Engineer: The target is a PAS domain-containing protein from Parvibaculaceae, possibly just one domain of it.
Its sequence: MSTDDSQRLISGWVYEAMQPEVANAAAAAVSAPLDQVPRQHGPVKLTHVAHAFLAYWWHVRGDKIMPDATDIVIPQLRTLAPYVRYMHWDGDKLIHRLWGSALTEGIGLDLTGHDALAYIPEERRDANRNLFRSLHTHQCGLVVLVRNDSRSEGLMAELTFLPVATGPGKPQRLIGTMQWRRAEGASVVLPIESGKPQELNLEAILFLDLGAGLPDQDLLAGL
Our starting 65-residue minibinder: GVYTPEELLDAILKLFKVANKKDFDELFQIFQDVFEMYENPGLIDEDKVAEYTEKVKAYEEKYKN

Predicted starting complex, target first:
Amino acid sequence: MSTDDSQRLISGWVYEAMQPEVANAAAAAVSAPLDQVPRQHGPVKLTHVAHAFLAYWWHVRGDKIMPDATDIVIPQLRTLAPYVRYMHWDGDKLIHRLWGSALTEGIGLDLTGHDALAYIPEERRDANRNLFRSLHTHQCGLVVLVRNDSRSEGLMAELTFLPVATGPGKPQRLIGTMQWRRAEGASVVLPIESGKPQELNLEAILFLDLGAGLPDQDLLAGL
Amino acid sequence: GVYTPEELLDAILKLFKVANKKDFDELFQIFQDVFEMYENPGLIDEDKVAEYTEKVKAYEEKYKN
């Protein structure tokens, strides 16, 4: 599959701003430490993979607001590792330094070394960059559900984003999981195909309060 | 009684919220063993499910409250 097909698949990703009541509920639901995030929040039921990964991140950070890069030990993730992607900033680009094998199966491409923002439609790219950078400045996490309206009903992508500390002057990092699932929470493997554009719509955004509060909800308006 | 694999995963997720570091490390490994069976039902080992049920119930008792 060519790079153009990958870009078309991801660039068809269209975010809609969360409704204020959902965003407020997410903020209220996760204003406590990460270990109090419910498995279900409104229509959102987090996968076992996402919840277990959040728990891992929480435990390896110890008493810090976020783990250092050396606290993340990929071999410890075992059966979760196929669902993990790990990114670092290179200027305004968010480069995948690690891309799990289940993600390749899910979209048909290995995005190791590719800029995650290049696959967001150009008109929404700056807003998404600002959102992802805010996870560092406000020291919070993020869960995003994206509905794929170009495929069978109820198919969603679940993405988590958590910051990782790298020290002064070093590129900052984000780590998280991605999994395709049905609305009922069951995992799926997407067929490898086909340069067809995908109509992706934002279903939910959930901020995770890591102990430093949450960002200004104005960040959601430009998504 | 004996938990199903899904019930084991759900119970362990609750324990992650309260477990100390040492117990987390063990529970995290158990979670992954159970997750493999959950994803591959043909590989379910009922003796292991029973063993993990006993271990998880012991942790539930330890962290009760």
Where does it sit?

Analyst: Its first two helices lie against a target helix bearing His48, Ala52, Tyr56 and His59, and reach Arg39 and the stretch from Gln76 to Tyr83. Structures and outcomes here are computed, with each effect judged from a modelled interface and nothing measured in a lab.

Engineer: The first round makes L9Y, A19Y, F24H and D33W in the binder. What do the original residues touch?

Analyst: Leu9 rests on the target's His48, Phe24 lies against its Ala55, Tyr56 and His59, and Asp33 forms a salt bridge with its Arg78. Ala19 has no lasting partner. The set is predicted to destabilize the complex severely, leaving no reliable pose. Lost packing and lost charge pairing could both contribute.

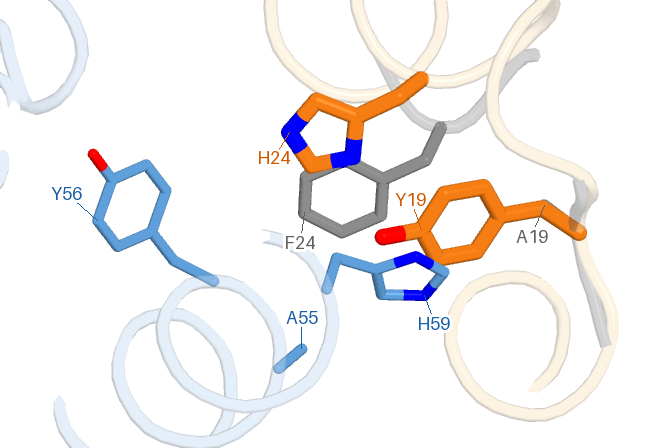
F24H and A19Y overlaid on the earlier pose near target Ala55, Tyr56 and His59, with old side chains gray, new ones orange and target residues blue. Dashes in these pictures mark polar contacts in a single prediction; the text counts only contacts that most of the models share.

Engineer: From the starting design again, what about F24M with Q32M?

Analyst: Phe24 covers the patch around target Tyr56, while Gln32 hydrogen-bonds to the target backbone at Gln76, Thr79 and Leu80. Predicted affinity decreases sharply, and the binder's placement becomes uncertain. Flexible methionine may be a poor substitute for a flat ring, though either mutation could be responsible.

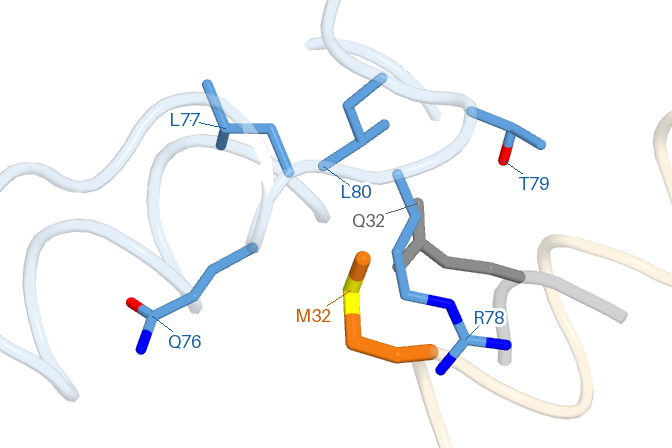
Q32M beside target residues Gln76 through Leu80.

Engineer: And F24H with E39D?

Analyst: Alongside Phe24's packing, this alters Glu39, which hydrogen-bonds to the target's Tyr83. The variant is a much poorer predicted binder, with no dependable pose. Histidine is more polar than phenylalanine, and aspartate may be too short to reach the tyrosine.

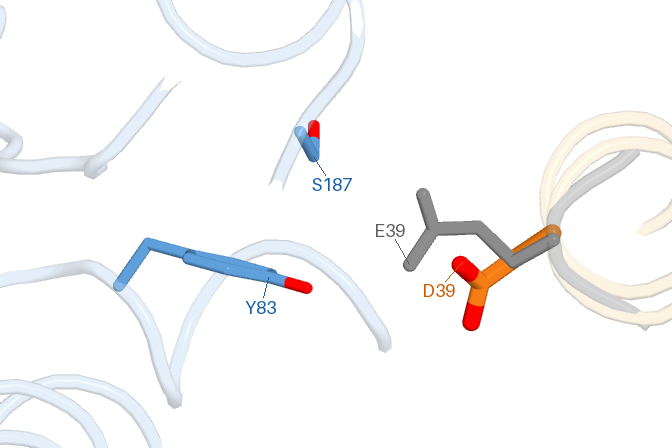
E39D overlaid on the earlier pose near target Tyr83 and Ser187.

Engineer: Suppose we try F16Y and F31W.

Analyst: Phe16 sits on the target's Ala52 and Ala55, and Phe31 on its His48 and Ala52. The pair is predicted to diminish binding. Tyr16 keeps only Ala55, while Trp31 retains its partners and adds Leu80. Perhaps the larger rings fit less snugly around Ala52. The starting design stays ahead.

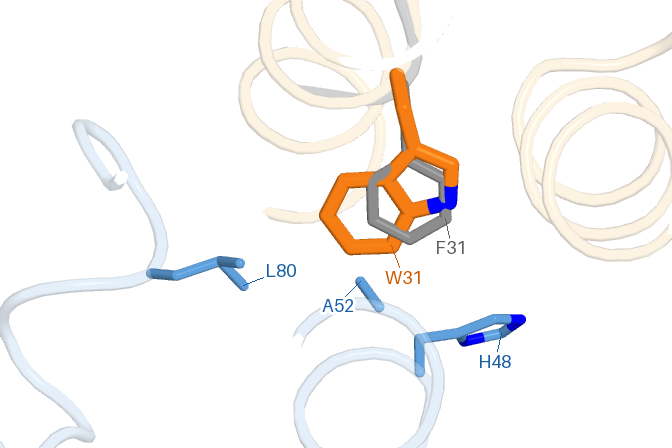
F31W with target His48, Ala52 and Leu80.

Engineer: What happens with L13F, F24W, F28L and E39I?

Analyst: Leu13 touches target His51 and Ala52, and Phe28 touches target Tyr56, Leu77 and Leu80. Phe24 and Glu39 meet target Tyr56 and Tyr83, respectively. The combination is predicted to be highly damaging, and no trustworthy pose emerges. The replacements are all hydrophobic, so shape may matter here, although isoleucine also cannot make Glu39's hydrogen bond.

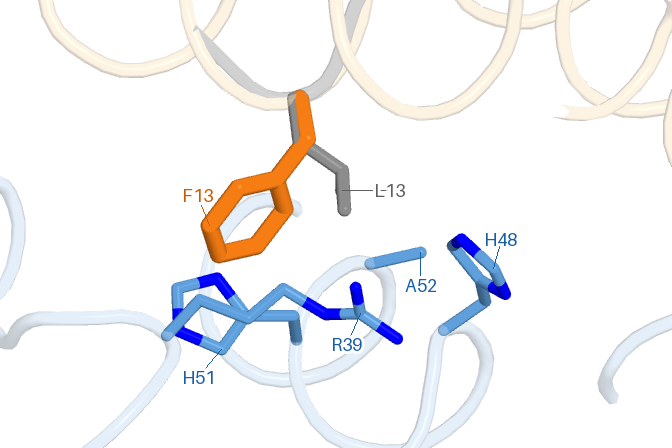
L13F overlaid on the earlier pose among target Arg39, His48, His51 and Ala52.

Engineer: Next come L9I, D10E, K17V and Q32L.

Analyst: Leu9 and Asp10 both contact the target's His48, and Asp10 also pairs with its Arg39. Lys17 leans on target Asp35, and Gln32 hydrogen-bonds to the loop around target Thr79. Predicted affinity increases, making this the best design so far.

Ile9 and Glu10 stay on His48, Glu10 without the salt bridge, and Val17 meets Arg39. Leu32 nestles against target Leu77, Arg78 and Leu80, with a backbone hydrogen bond to Thr79. The binder's Phe31 and Phe35 now reach Leu80 too, though Phe28 loses Leu77 and Phe31 loses His48. A better hydrophobic cluster around Leu80 is a plausible explanation, but no mutation can be credited alone.

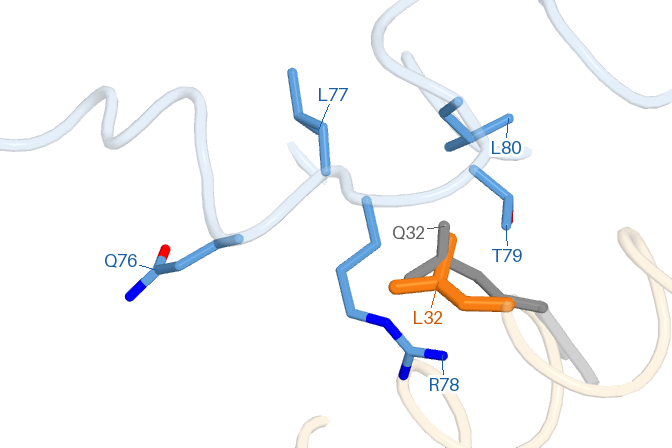
Q32L beside target residues Gln76 through Leu80.

Engineer: Carrying those four forward, we add E10D, L32S, Y38K and A50K.

Analyst: Glu10 hydrogen-bonds to target His48, which Tyr38 only grazes. Leu32 lies against target Leu77 and Leu80, and Ala50 has no steady contact. These mutations are predicted to destabilize the complex greatly, and the pose becomes unreliable. The starting design accommodates Asp10, so suspicion falls more on the small, polar Ser32 or the added lysines.

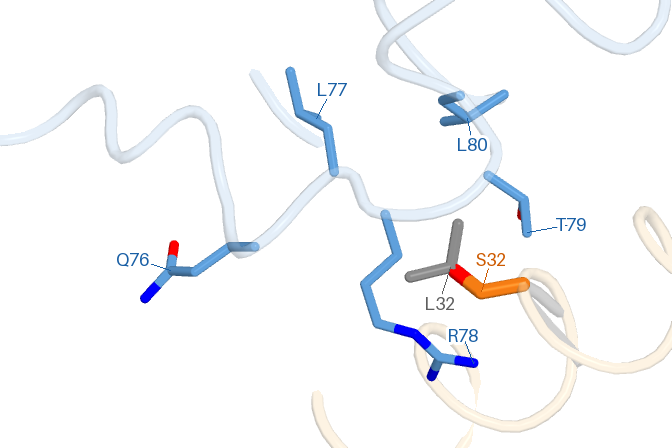
L32S overlaid on the earlier pose beside target residues Gln76 through Leu80.

Engineer: How about E10A and K21S?

Analyst: Glu10 has that hydrogen bond to the target's His48, and Lys21 rests against its His59. Shortening both gives a far poorer predicted binder that the model cannot place with confidence. Long polar side chains may help secure the two ends of this target helix.

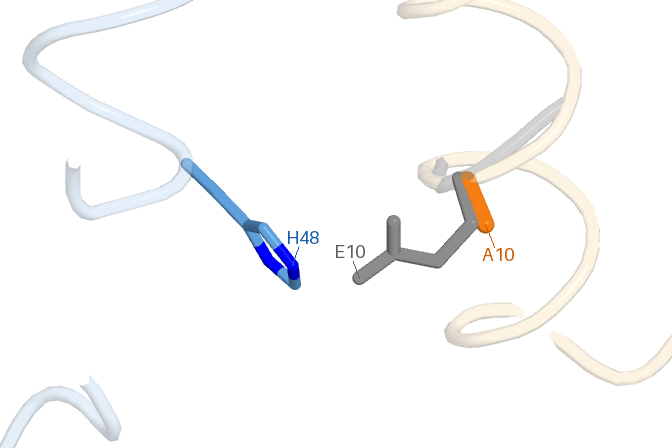
E10A overlaid on the earlier pose near target His48.

Engineer: And if the mutations are F31I and E39Y?

Analyst: Phe31 lies on target Ala52 and Leu80, and Glu39 hydrogen-bonds to target Tyr83. The pair is predicted to diminish binding substantially. Ile31 has no lasting contact. Tyr39 instead touches the target's Val49 and hydrogen-bonds to its Gln179 and Ser187, while the binder's Phe35 shifts from Thr79 and Tyr83 toward His48 and Ala52. New bonds at the rim apparently cannot make up for disturbed packing in the center.

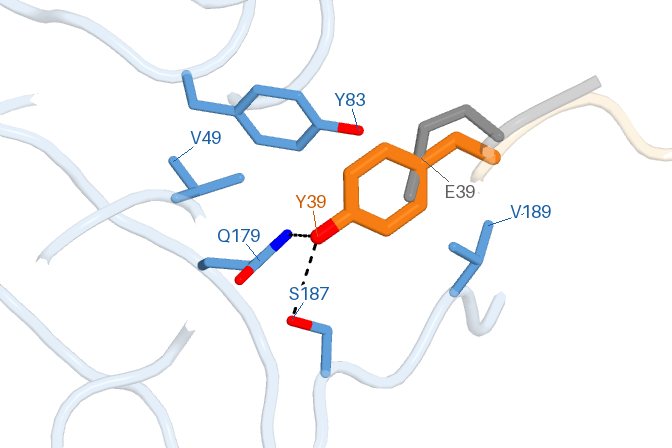
E39Y with target Val49, Tyr83, Gln179 and Ser187.

Engineer: What about D25P with F31Y?

Analyst: Asp25 hydrogen-bonds to the target's His59, and Phe31 contacts its Ala52 and Leu80. Together the mutations are predicted to stabilize the complex, so this becomes the best design so far.

Pro25 rests against His59. Tyr31 keeps the ring's packing and adds hydrogen bonds to target His48, including its backbone. Elsewhere, Glu10 trades its His48 hydrogen bond for a salt bridge with target Arg39, Lys21 leaves His59 to pair with target Asp63, and Leu13 exchanges Ala52 for Arg39. The hydroxyl probably anchors an already well-placed ring, and proline may steady the early part of the second helix, but their contributions cannot be separated.

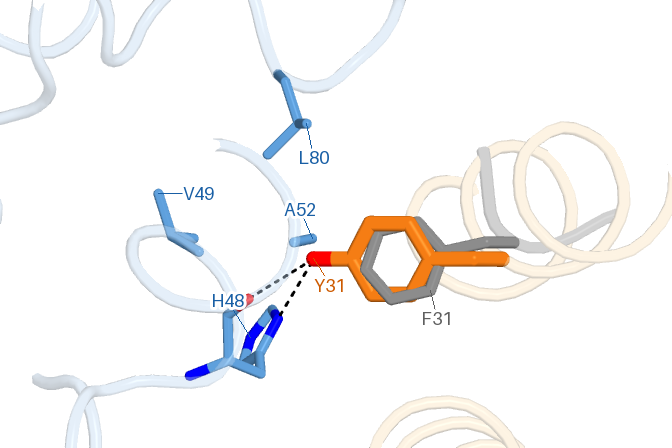
F31Y with target His48, Val49, Ala52 and Leu80.

Engineer: Keeping Pro25 and Tyr31, we try L13Y, F16S, F24Q and E36L.

Analyst: Leu13 now fits against the target's Arg39, His48 and His51. Phe16 and Phe24 flank its Ala55, and Glu36 touches its Thr79. Predicted affinity decreases steeply, with no convincing pose. Swapping both phenylalanines for polar residues probably strips much of the hydrophobic cover from the target helix.

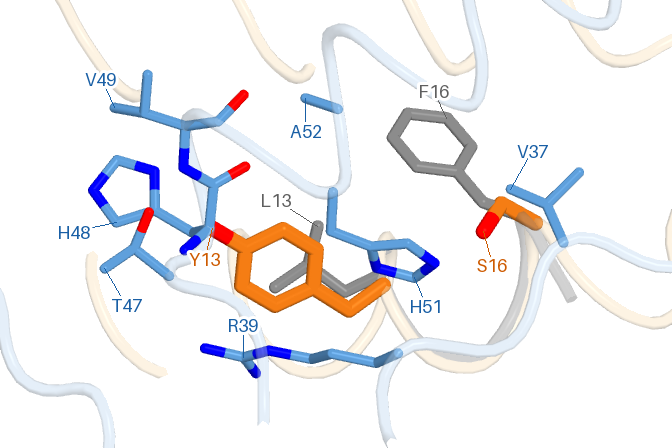
L13Y and F16S overlaid on the earlier pose near target Arg39, His48, His51 and Ala52.

Engineer: What do I9A and E10K do?

Analyst: Ile9 contacts target His48, and Glu10 pairs with target Arg39. This round is predicted to be very damaging, and the docking is uncertain. Lysine would put a positive charge near arginine, while alanine offers the histidine less surface.

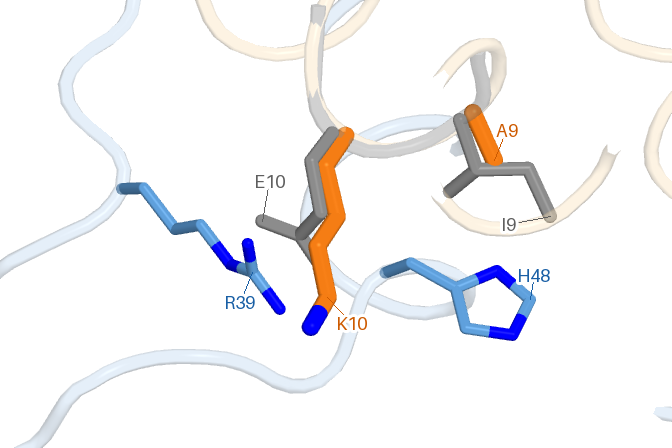
E10K and I9A overlaid on the earlier pose near target Arg39 and His48.

Engineer: Consider L13M, F16I, F28S and D33V.

Analyst: Leu13 and Phe16 lie along the target's His51 and Ala52, respectively. Phe28 spans its Tyr56 and Leu80, and Asp33 pairs with its Arg78. The result is a much poorer predicted binder without a credible pose. Losing two aromatic rings and a salt bridge could account for that.

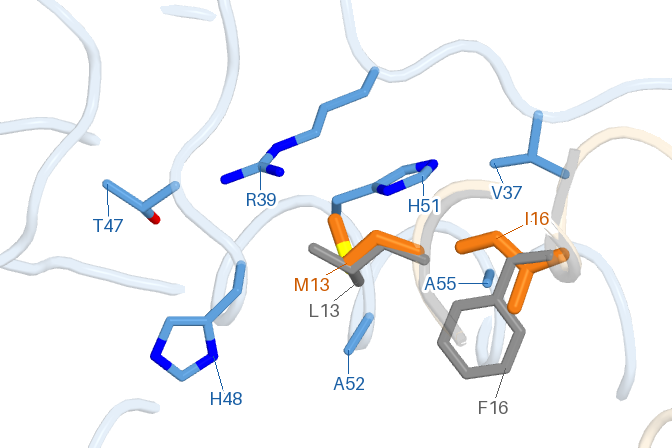
F16I and L13M overlaid on the earlier pose near target Arg39, His51, Ala52 and Ala55.

Engineer: Then E10A, V17I, F28L and L32A?

Analyst: Glu10 pairs with target Arg39, and Val17 only brushes target Gln36, Val37 and His51. Phe28 and Leu32 share the target's Leu80. The set is predicted to diminish binding heavily, and its placement is unclear. Smaller side chains at 28 and 32 may leave a gap, compounded by the missing charge at 10.

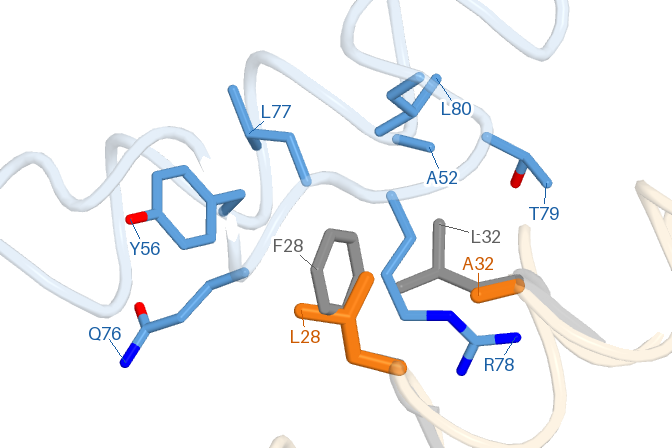
F28L and L32A overlaid on the earlier pose near target Tyr56, Leu77 and Leu80.

Engineer: How do V17Q, Q29Y, L32Y and E39L fare?

Analyst: Val17 is peripheral, Gln29 and Glu39 hydrogen-bond to the target's Arg78 and Tyr83, respectively, and Leu32 sits against its Leu77 and Leu80. They are predicted to destabilize the complex severely, with no firm pose. Tyrosine may be too bulky at 32, and leucine cannot supply Glu39's hydrogen bond.

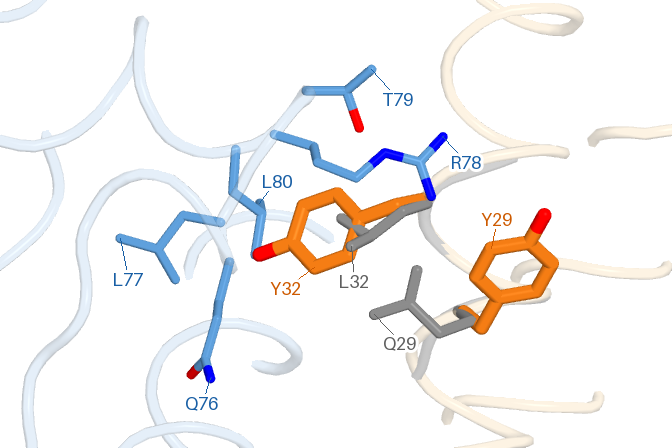
L32Y and Q29Y overlaid on the earlier pose beside target residues Gln76 through Leu80.

Engineer: And E10R, L13V, Q29A and D33N?

Analyst: Glu10 and Leu13 engage target Arg39, while Gln29 and Asp33 engage target Arg78. Predicted affinity decreases drastically, and the model finds no reliable arrangement. Both arginines lose their acidic partners, a likely cost, and Arg10 may add repulsion.

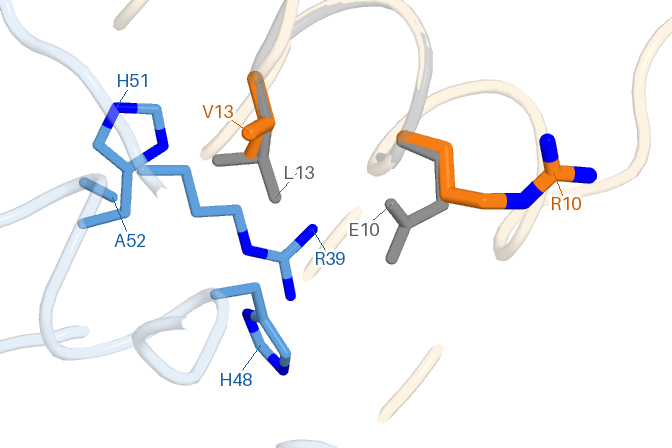
L13V and E10R overlaid on the earlier pose near target Arg39, His48, His51 and Ala52.

Engineer: What about E10K, L13H, F28Y and E39R?

Analyst: Glu10 and Leu13 meet the target's Arg39, Phe28 its Tyr56 and Leu80, and Glu39 its Tyr83. The combination is predicted to be strongly damaging, leaving the pose unresolved. Two charge reversals and extra polarity at packing positions are all possible causes.

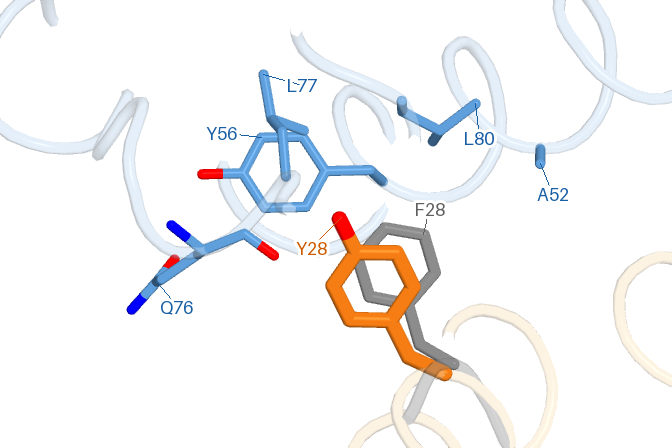
F28Y overlaid on the earlier pose near target Ala52, Tyr56, Leu77 and Leu80.

Engineer: Which design comes out best overall?

Analyst: The one carrying L9I, D10E, K17V, D25P, F31Y and Q32L. It is a far better predicted binder than the start, with a confidently modelled interface.
Its sequence: GVYTPEELIEAILKLFVVANKKDFPELFQIYLDVFEMYENPGLIDEDKVAEYTEKVKAYEEKYKN

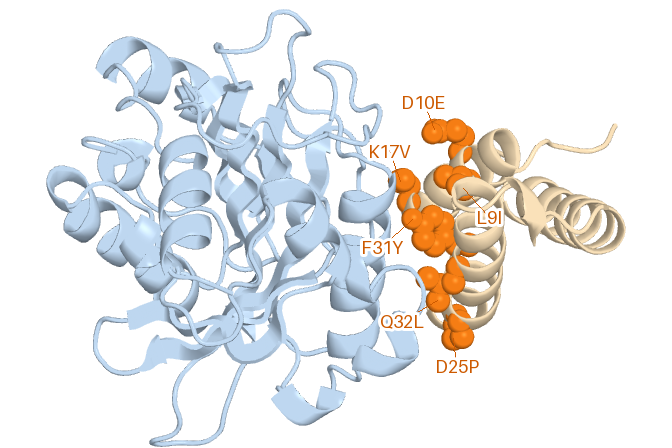
The whole final complex, with the target pale blue, the binder pale orange and side chains that differ from the start as orange spheres.

Engineer: So what does this target want from a binder?

Analyst: The predictions favor a hydrophobic center. Aliphatic Ile9 and Leu13 cover the target's His48 and His51, while Phe16 and Phe24 cover its Ala52, Ala55 and Tyr56, with Pro25 on its His59. Phe28, Tyr31, Leu32 and Phe35 gather around target Leu80, and Tyr31 also hydrogen-bonds to His48.

At the rim they favor complementary polar groups: acids at binder positions 10 and 33 for target Arg39 and Arg78, Gln29 also for Arg78, Lys21 for target Asp63, and Glu39 for target Tyr83.

They disfavor positive charge at binder position 10, small residues at 28 and 32, and loss of the ring at 16 or 31. Every variant replacing Phe24, Phe28, Leu13 or Glu39 is a much poorer predicted binder. Since mutations always come in groups, these preferences are inferences, and none is established for a single position alone.